The target is a ribbon-helix-helix domain-containing protein from Alphaproteobacteria.

Target sequence: MVTDIPDTSTRIRKRSVTIAGHATSVSLEEAFWQALKNIAKSRGLSLNAQISEIDGARPETKPGNLSSAIRVFVLRNSAP

Starting minibinder sequence: QPLAALSDRELDRYVRAIKRRIRRFRRAGGKGREELYEQQEALSRAGHNEQADEVLDEINEAEAALQ

Here is the predicted structure of the unmutated complex.
């Protein structure tokens, strides 16, 4: 076990994905990207489909930004 | 022929063609970006989840290399 390896899980990574024909940029910490991918896989969804579902579930009035919605989704759907 | 109806062999051929386009996109400094993402989204819409995710990962690796 090596405890000196830098923890990059909090580093922001910007990725682009097309959702319903619209190019979207999403910026998330590496830990959140991995968690989102794992949740989507467990549900039989592509990453596109999972993000689209989260985007469509946001309230139409005063929606939070998509990255924040994804972080909250991950928090609620990552079983301890 | 719709993407959802492709055989495994046809799908493999389609994915390899996209990967060639990703290499061209990278060499060309990002030209053809929109069409590339459209092809990747089409895989997702057709239910080819693993291929869609694989292609998306490779597109974003190419994007990072262009930074």
């Amino acid at each position: 076990m090596v405890t000196d390896i830098p923890d990059t899980s909090t580093r922001i990574r910007k990725r682009s994905v097309t959702i319903a024909g619209h190019a979207t940029s999403v910026s998330l910490e590496e830990a959140f990207w991995q968690a989102l991918k794992n949740i989507a896989k467990s549900r039989g969804l592509s990453l596109n489909a999972q993000i689209s579902e989260i985007d469509g579930a946001r309230p139409e009035t005063k929606p939070g930004n998509l990255s924040s919605a994804i972080r909250v989704f991950v928090l609620r759907n990552s079983a301890p | 022929q719709p993407l959802a109806a492709l055989s495994d062999r046809e799908l493999d051929r389609y994915v390899r063609a996209i990967k060639r386009r990703i290499r061209r996109f990278r060499r060309a400094g990002g030209k053809g970006r929109e069409e590339l993402y459209e092809q990747q989204e089409a895989l997702s819409r057709a239910g080819h989840n693993e291929q869609a995710d694989e292609v998306l990962d490779e597109i974003n690796e190419a994007e990072a290399a262009l930074q």

All structures and outcomes described here are computed predictions, not laboratory measurements.

## Candidate 1: position 56

The first change is L to N at position 56, in the binder's third helix, where leucine rests against target V17. The candidate ranks far lower than the starting design, which remains the running best. N56 hydrogen bonds to target R15 and the S16 backbone, but binder E41 loses its bond to the target A20 backbone, and binder S44 no longer lies against target N48. The new polar contacts may come at the cost of a poorer fit elsewhere.

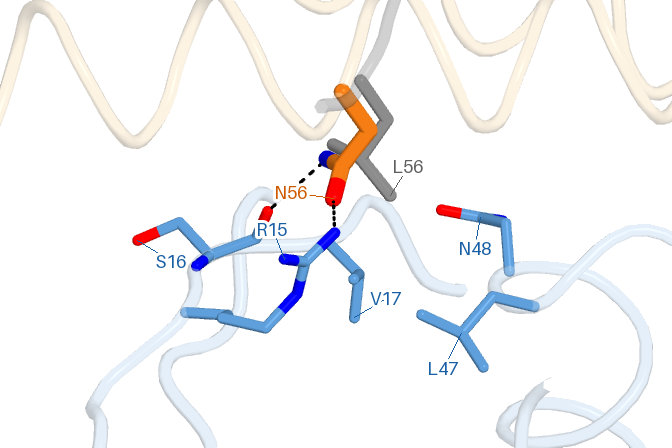
L to N at binder position 56, with the old side chain gray, the new one orange and target residues, including R15, S16 and V17, blue. These views use one predicted model apiece and draw its polar contacts as dashes; the discussion ignores those that don't recur across predictions.

## Candidate 2: positions 49 and 56

Helix 3 receives N to D at position 49 and L to E at position 56. N49 hydrogen bonds to the target G44 backbone and contacts target L45 and S46, while L56 touches target V17. Computed binding goes down sharply. The binder has no reliable placement on the target, so contacts cannot show which added acid is responsible.

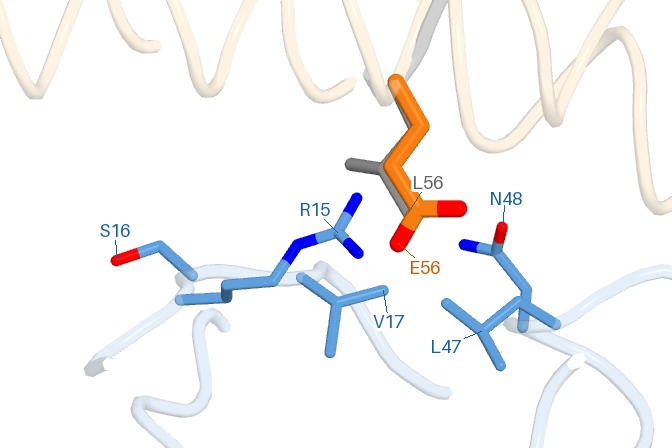
L to E at binder position 56, overlaid on the earlier pose near target R15, V17 and L47.

## Candidate 3: positions 41 and 53

This candidate combines E to W at position 41, in helix 2, with D to M at position 53, in helix 3. E41 lies against target T18 and bonds to the backbone of target A20 and G21; D53 contacts target S46 and bonds to the target L47 backbone. The pair is predicted to bind much worse, and its docking is uncertain. Neither replacement can accept hydrogen bonds as a carboxylate does, although the two losses need not matter equally.

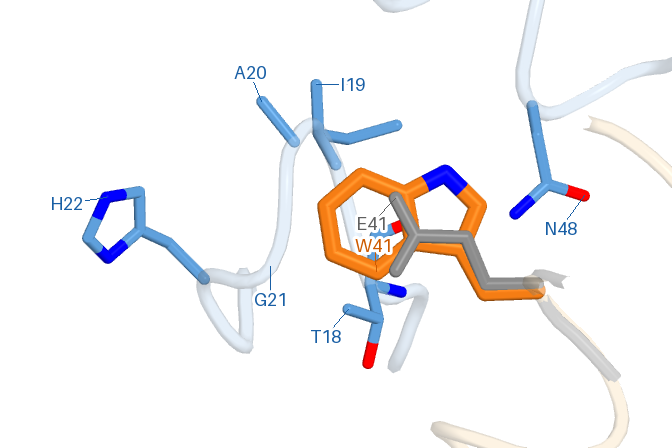
E to W at binder position 41, overlaid on the earlier pose near target T18, A20 and G21.

## Candidate 4: positions 56 and 57

The changes are L to H at position 56 and D to E at position 57. In helix 3, L56 touches target V17, and D57 forms salt bridges with target R15 and K37. This candidate comes out far behind in the prediction, with no dependable interface. A polar ring in place of leucine, a longer reach for the acid, or both could disturb the fit.

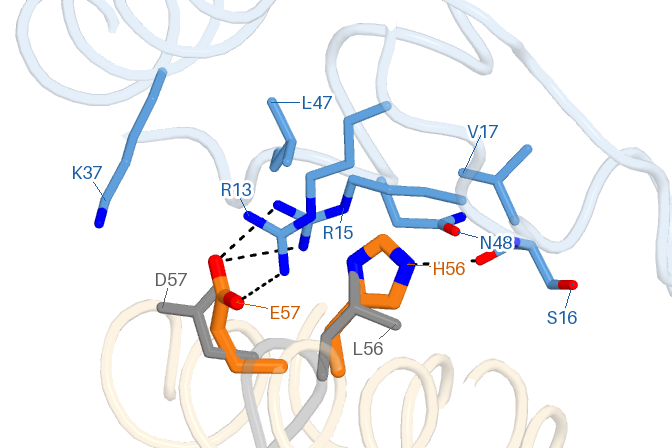
L to H at binder position 56 and D to E at position 57, with target R15, V17 and K37.

## Candidate 5: positions 45 and 52

R to Q at position 45, in helix 2, accompanies A to V at position 52, in helix 3. R45 only grazes target A20 and G21, as A52 does target S46. The design ranks much lower, and its binding geometry is unresolved. Such faint original contacts do not explain so large a drop.

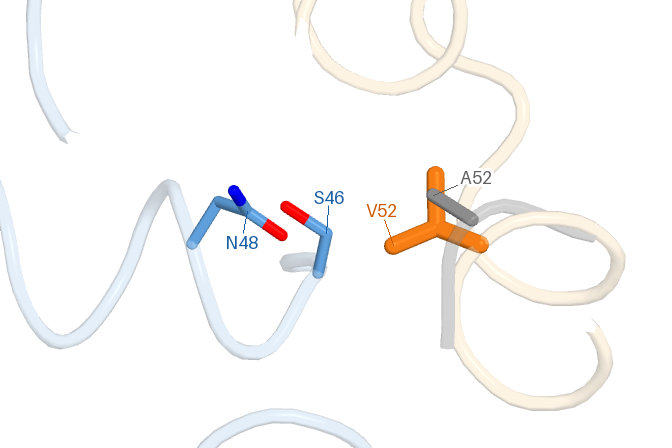
A to V at binder position 52, overlaid on the earlier pose near target S46 and N48.

## Candidate 6: positions 40 and 41

Helix 2 takes Q to T at position 40 and E to K at position 41. Q40 hydrogen bonds to target N48, and E41 meets target T18 and the backbone of A20 and G21. Predicted binding is far worse, and no clear complex emerges. Threonine may be too short to reach target N48, and lysine may suit the target loop poorly, but their effects cannot be separated.

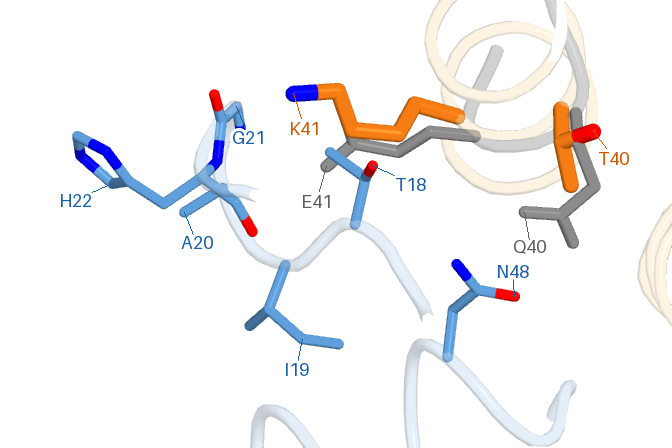
Q to T at binder position 40 and E to K at position 41, overlaid on the earlier pose near target T18, A20, G21 and N48.

## Candidate 7: position 49

Here N to D at position 49 appears alone, replacing the amide that bonds to the target G44 backbone beside L45 and S46. Computed binding falls steeply, leaving the binder without a trustworthy position. Asparagine can donate a hydrogen bond to a backbone carbonyl, whereas aspartate would repel it, which is a likely explanation. This change could by itself account for candidate 2.

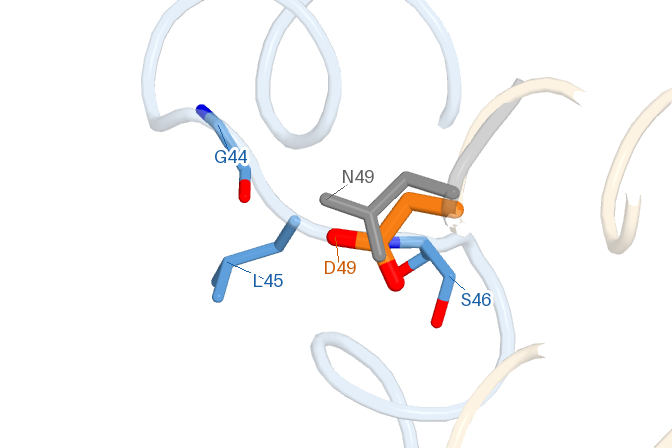
N to D at binder position 49, overlaid on the earlier pose near target G44, L45 and S46.

## Candidate 8: positions 41 and 60

E to R at position 41 is paired with N to E at position 60. E41 engages target T18, A20 and G21, while N60, in helix 3, leans on target R15 and bonds to the target S16 backbone. The candidate ranks far below the running best, and its contacts cannot be assigned. As in candidate 6, a positive charge at position 41 is a suspect, though again it is not isolated.

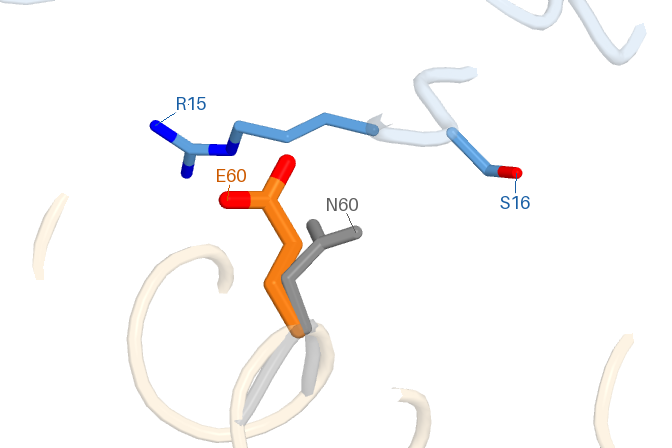
N to E at binder position 60, overlaid on the earlier pose near target R15 and S16.

## Candidate 9: position 60

The single change is N to D at position 60, where asparagine touches target R15 and bonds to the target S16 backbone. The candidate is predicted to bind better and becomes the running best, so D60 is carried forward. Aspartate gives up the backbone bond but stays against R15 and forms salt bridges with target R13 and R15. Elsewhere, binder E41 gains contact with target I19, and binder L56 leaves target V17. Charge pairing with the arginines of the target strand probably drives the gain.

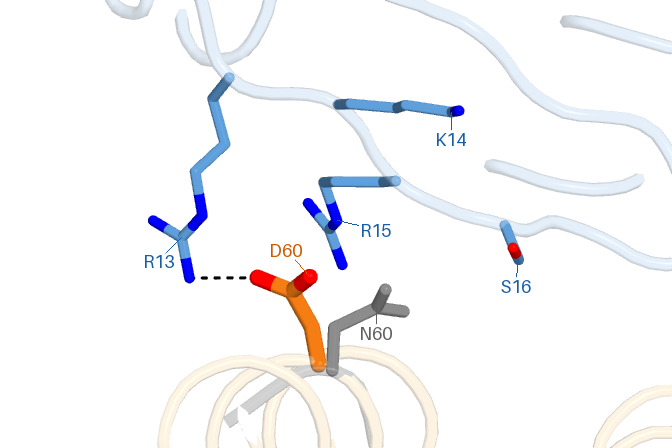
N to D at binder position 60, with target R13, R15 and S16.

## Candidate 10: positions 37 and 41

Both changes lie in helix 2: Y to D at position 37 and E to H at position 41. Y37 rests on target S16, while E41 contacts target T18 and I19 and bonds to the A20 and G21 backbone. The prediction puts this design far behind the running best, with no settled arrangement of the chains. Losing the tyrosine's broad packing surface may contribute, though histidine could also be at fault.

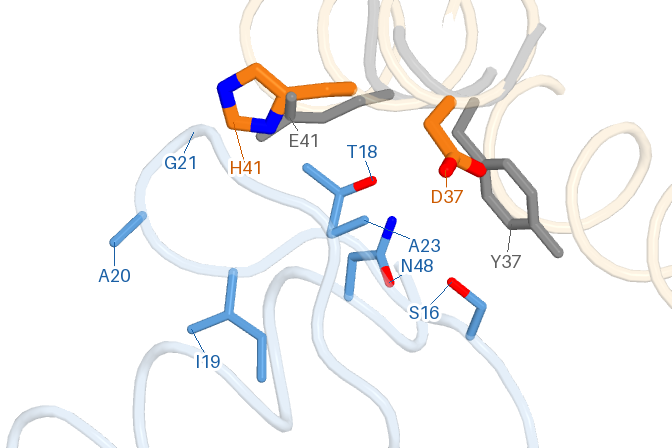
Y to D at binder position 37 and E to H at position 41, with target S16, T18, A20 and G21.

## Candidate 11: positions 37 and 60

Y to N at position 37 replaces the ring lying on target S16, and D to R at position 60 replaces the acid paired with target R13 and R15. Computed binding goes far down, and the interface is undefined. An arginine facing target arginines is plausibly repelled, and removal of the tyrosine may add to the cost.

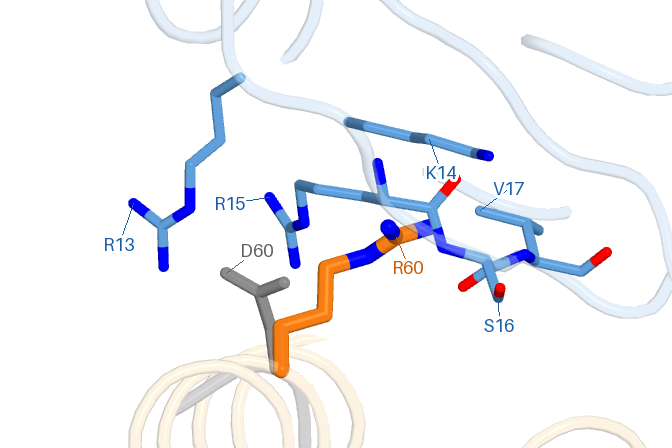
D to R at binder position 60, overlaid on the earlier pose near target R13, R15 and S16.

## Candidate 12: position 41

E to W at position 41 now appears alone, at the glutamate that touches target T18 and I19 and bonds to the A20 and G21 backbone. It ranks about level with the running best and is not kept. W41 lies against target T18, A20, G21 and N48, so broader packing apparently offsets the lost hydrogen bonds. This points to the change at position 53 as the likelier liability in candidate 3, although that design also differs at position 60.

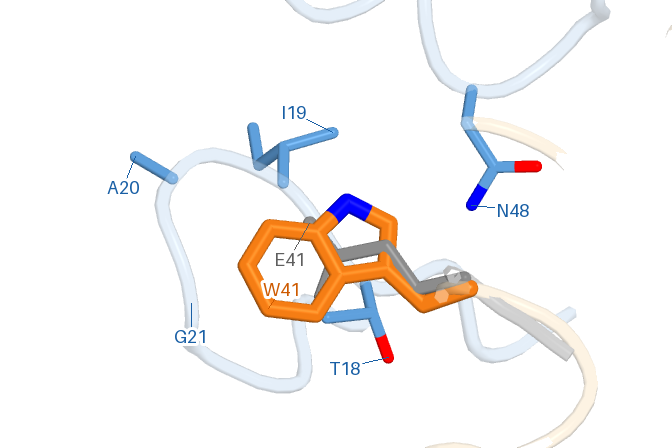
E to W at binder position 41, with target T18, A20, G21 and N48.

## Candidate 13: position 44

The change is S to Q at position 44, a helix 2 site that hydrogen bonds to target S46 and sits against target N48. Much worse binding is predicted, and the binder cannot be placed with confidence. Serine probably fits a close approach between the chains that leaves little room for glutamine.

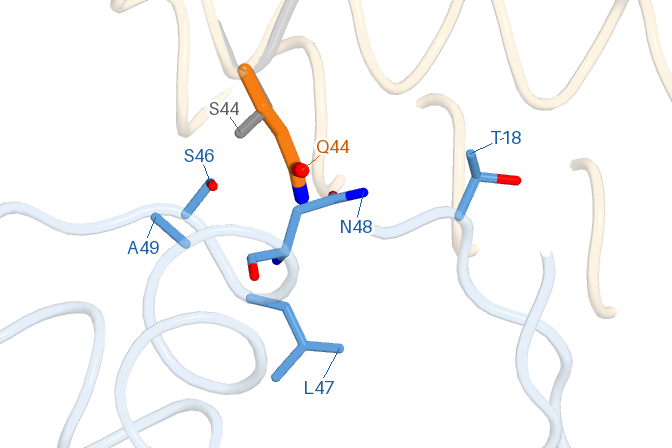
S to Q at binder position 44, overlaid on the earlier pose near target S46 and N48.

## Candidate 14: position 52

A to I at position 52 alters a helix 3 residue that just brushes target S46. The candidate ranks far lower and yields no reliable contacts. A larger, branched side chain may crowd the target or disturb the binder's own helices, an inference that also fits the valine in candidate 5.

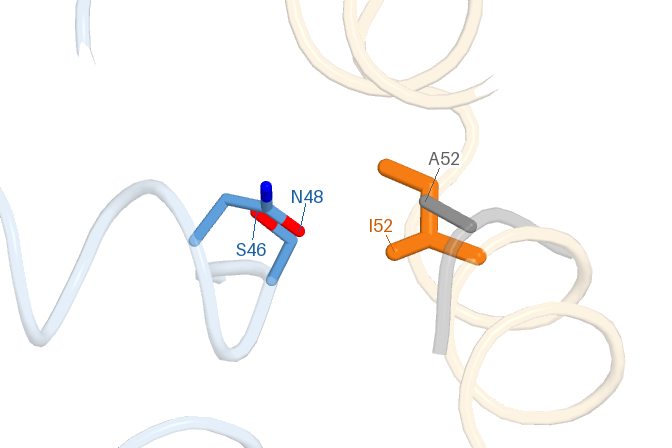
A to I at binder position 52, overlaid on the earlier pose near target S46 and N48.

## Candidate 15: positions 40 and 44

Q to Y at position 40 comes with S to R at position 44. Q40 bonds to target N48, and S44 touches that residue while bonding to target S46. The pair finishes far behind in the prediction, with its orientation on the target in doubt. Crowding at position 44 would agree with candidate 13, but the tyrosine's share is unknown.

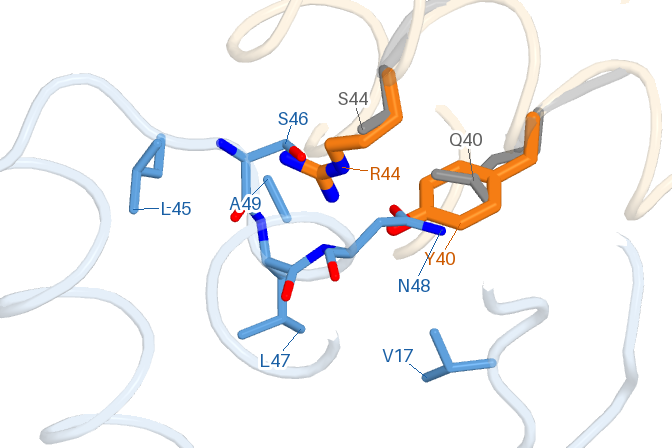
Q to Y at binder position 40 and S to R at position 44, overlaid on the earlier pose near target S46 and N48.

## Candidate 16: position 49

N to D at position 49 returns, now in the binder carrying D60. The asparagine still bonds to the target G44 backbone and contacts target L45 and S46. Computed binding again drops heavily, without a well-defined complex. The repeat supports the inference that this site needs a neutral hydrogen bond donor.

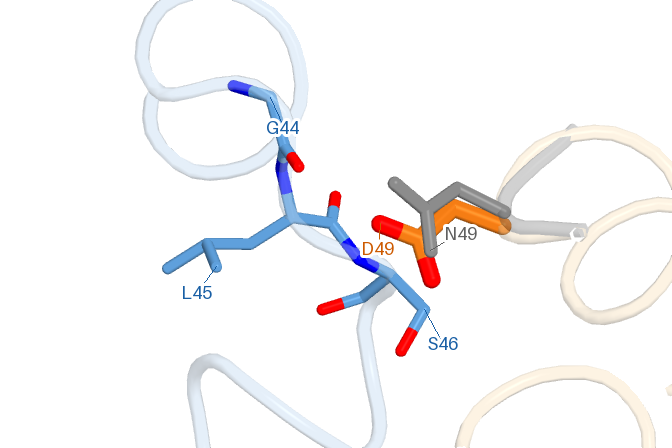
N to D at binder position 49, overlaid on the earlier pose beside target G44, L45 and S46.

## Candidate 17: positions 60 and 64

Helix 3 receives D to H at position 60 and A to E at position 64. D60 pairs with target R13 and R15, whereas A64, a turn farther along, scarcely reaches R13. The candidate comes out ahead in the prediction, and both changes enter the running best.

E64 takes over the salt bridges to target R13 and R15, while H60 rests on R15 and restores the bond to the target S16 backbone. Binder R33 gains a hydrogen bond to target S16, binder L56 settles against target L47, and binder D57 loses its salt bridge to target R15. Moving the acid seems to allow charge pairing and backbone bonding together, though neither change can be credited alone.

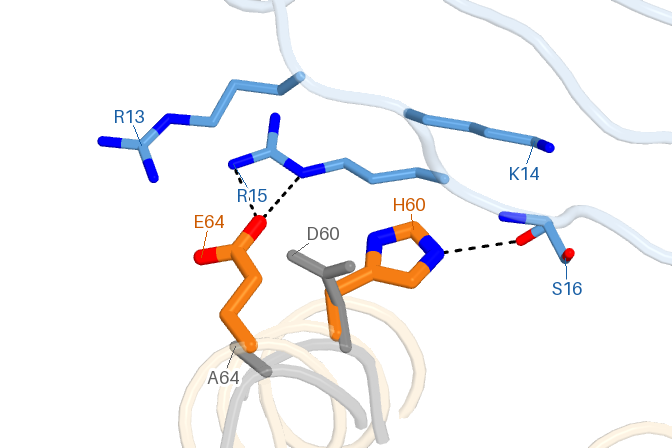
D to H at binder position 60 and A to E at position 64, with target R13, R15 and S16.

## Candidate 18: position 33

The change is R to A at position 33, in helix 2, where arginine hydrogen bonds to target S16. Computed binding is essentially unchanged, and the running best keeps R33. Alanine makes no persistent contact with the target, suggesting that the arginine's bond contributes little.

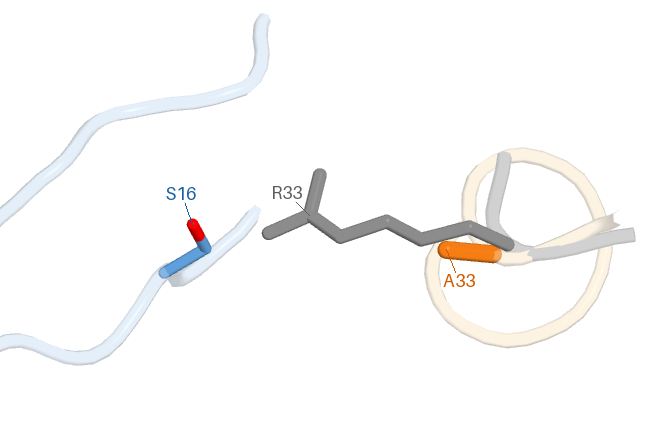
R to A at binder position 33, with target S16.

## What the predictions favor

The best design overall is candidate 17, which ranks far higher than the start and differs from it by N to H at position 60 and A to E at position 64.

Final sequence: QPLAALSDRELDRYVRAIKRRIRRFRRAGGKGREELYEQQEALSRAGHNEQADEVLDEIHEAEEALQ

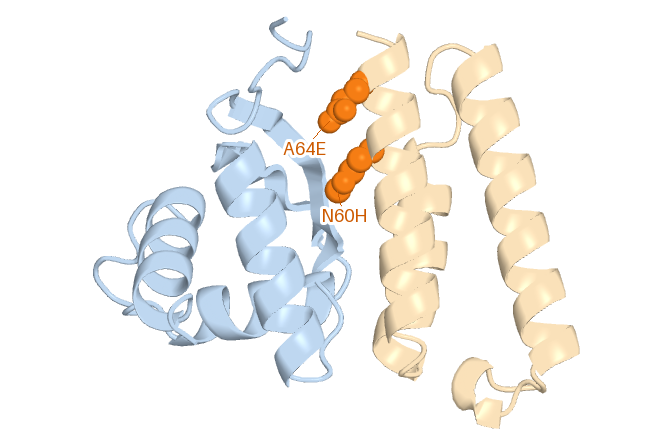
The final complex, with the target pale blue, the binder pale orange and the changed side chains, H60 and E64, as orange spheres.

The predictions favor an acid late in binder helix 3 facing target R13 and R15. D60 serves, and the combination of E64 with H60, which bonds to the target S16 backbone, ranks higher still. Nearby, the best design retains acidic D57 against target K37 and hydrophobic L56 against target L47.

Along target G44 to N48, the predictions favor a close fit, with a neutral amide at binder position 49 and small residues at 44 and 52. The binder's hydrogen-bonding Q40 and D53, and its aromatic Y37 on target S16, also appear worth keeping, although that evidence comes only from paired changes. Binder position 41 accepts glutamate or tryptophan, and position 33 tolerates alanine.

The clearest things to avoid in the binder, by these predictions, are aspartate at 49, added bulk at 44 or 52, and asparagine at 56. Other polar residues at 56 and lysine or arginine at 41, like arginine at 60, are suspect but never tested alone.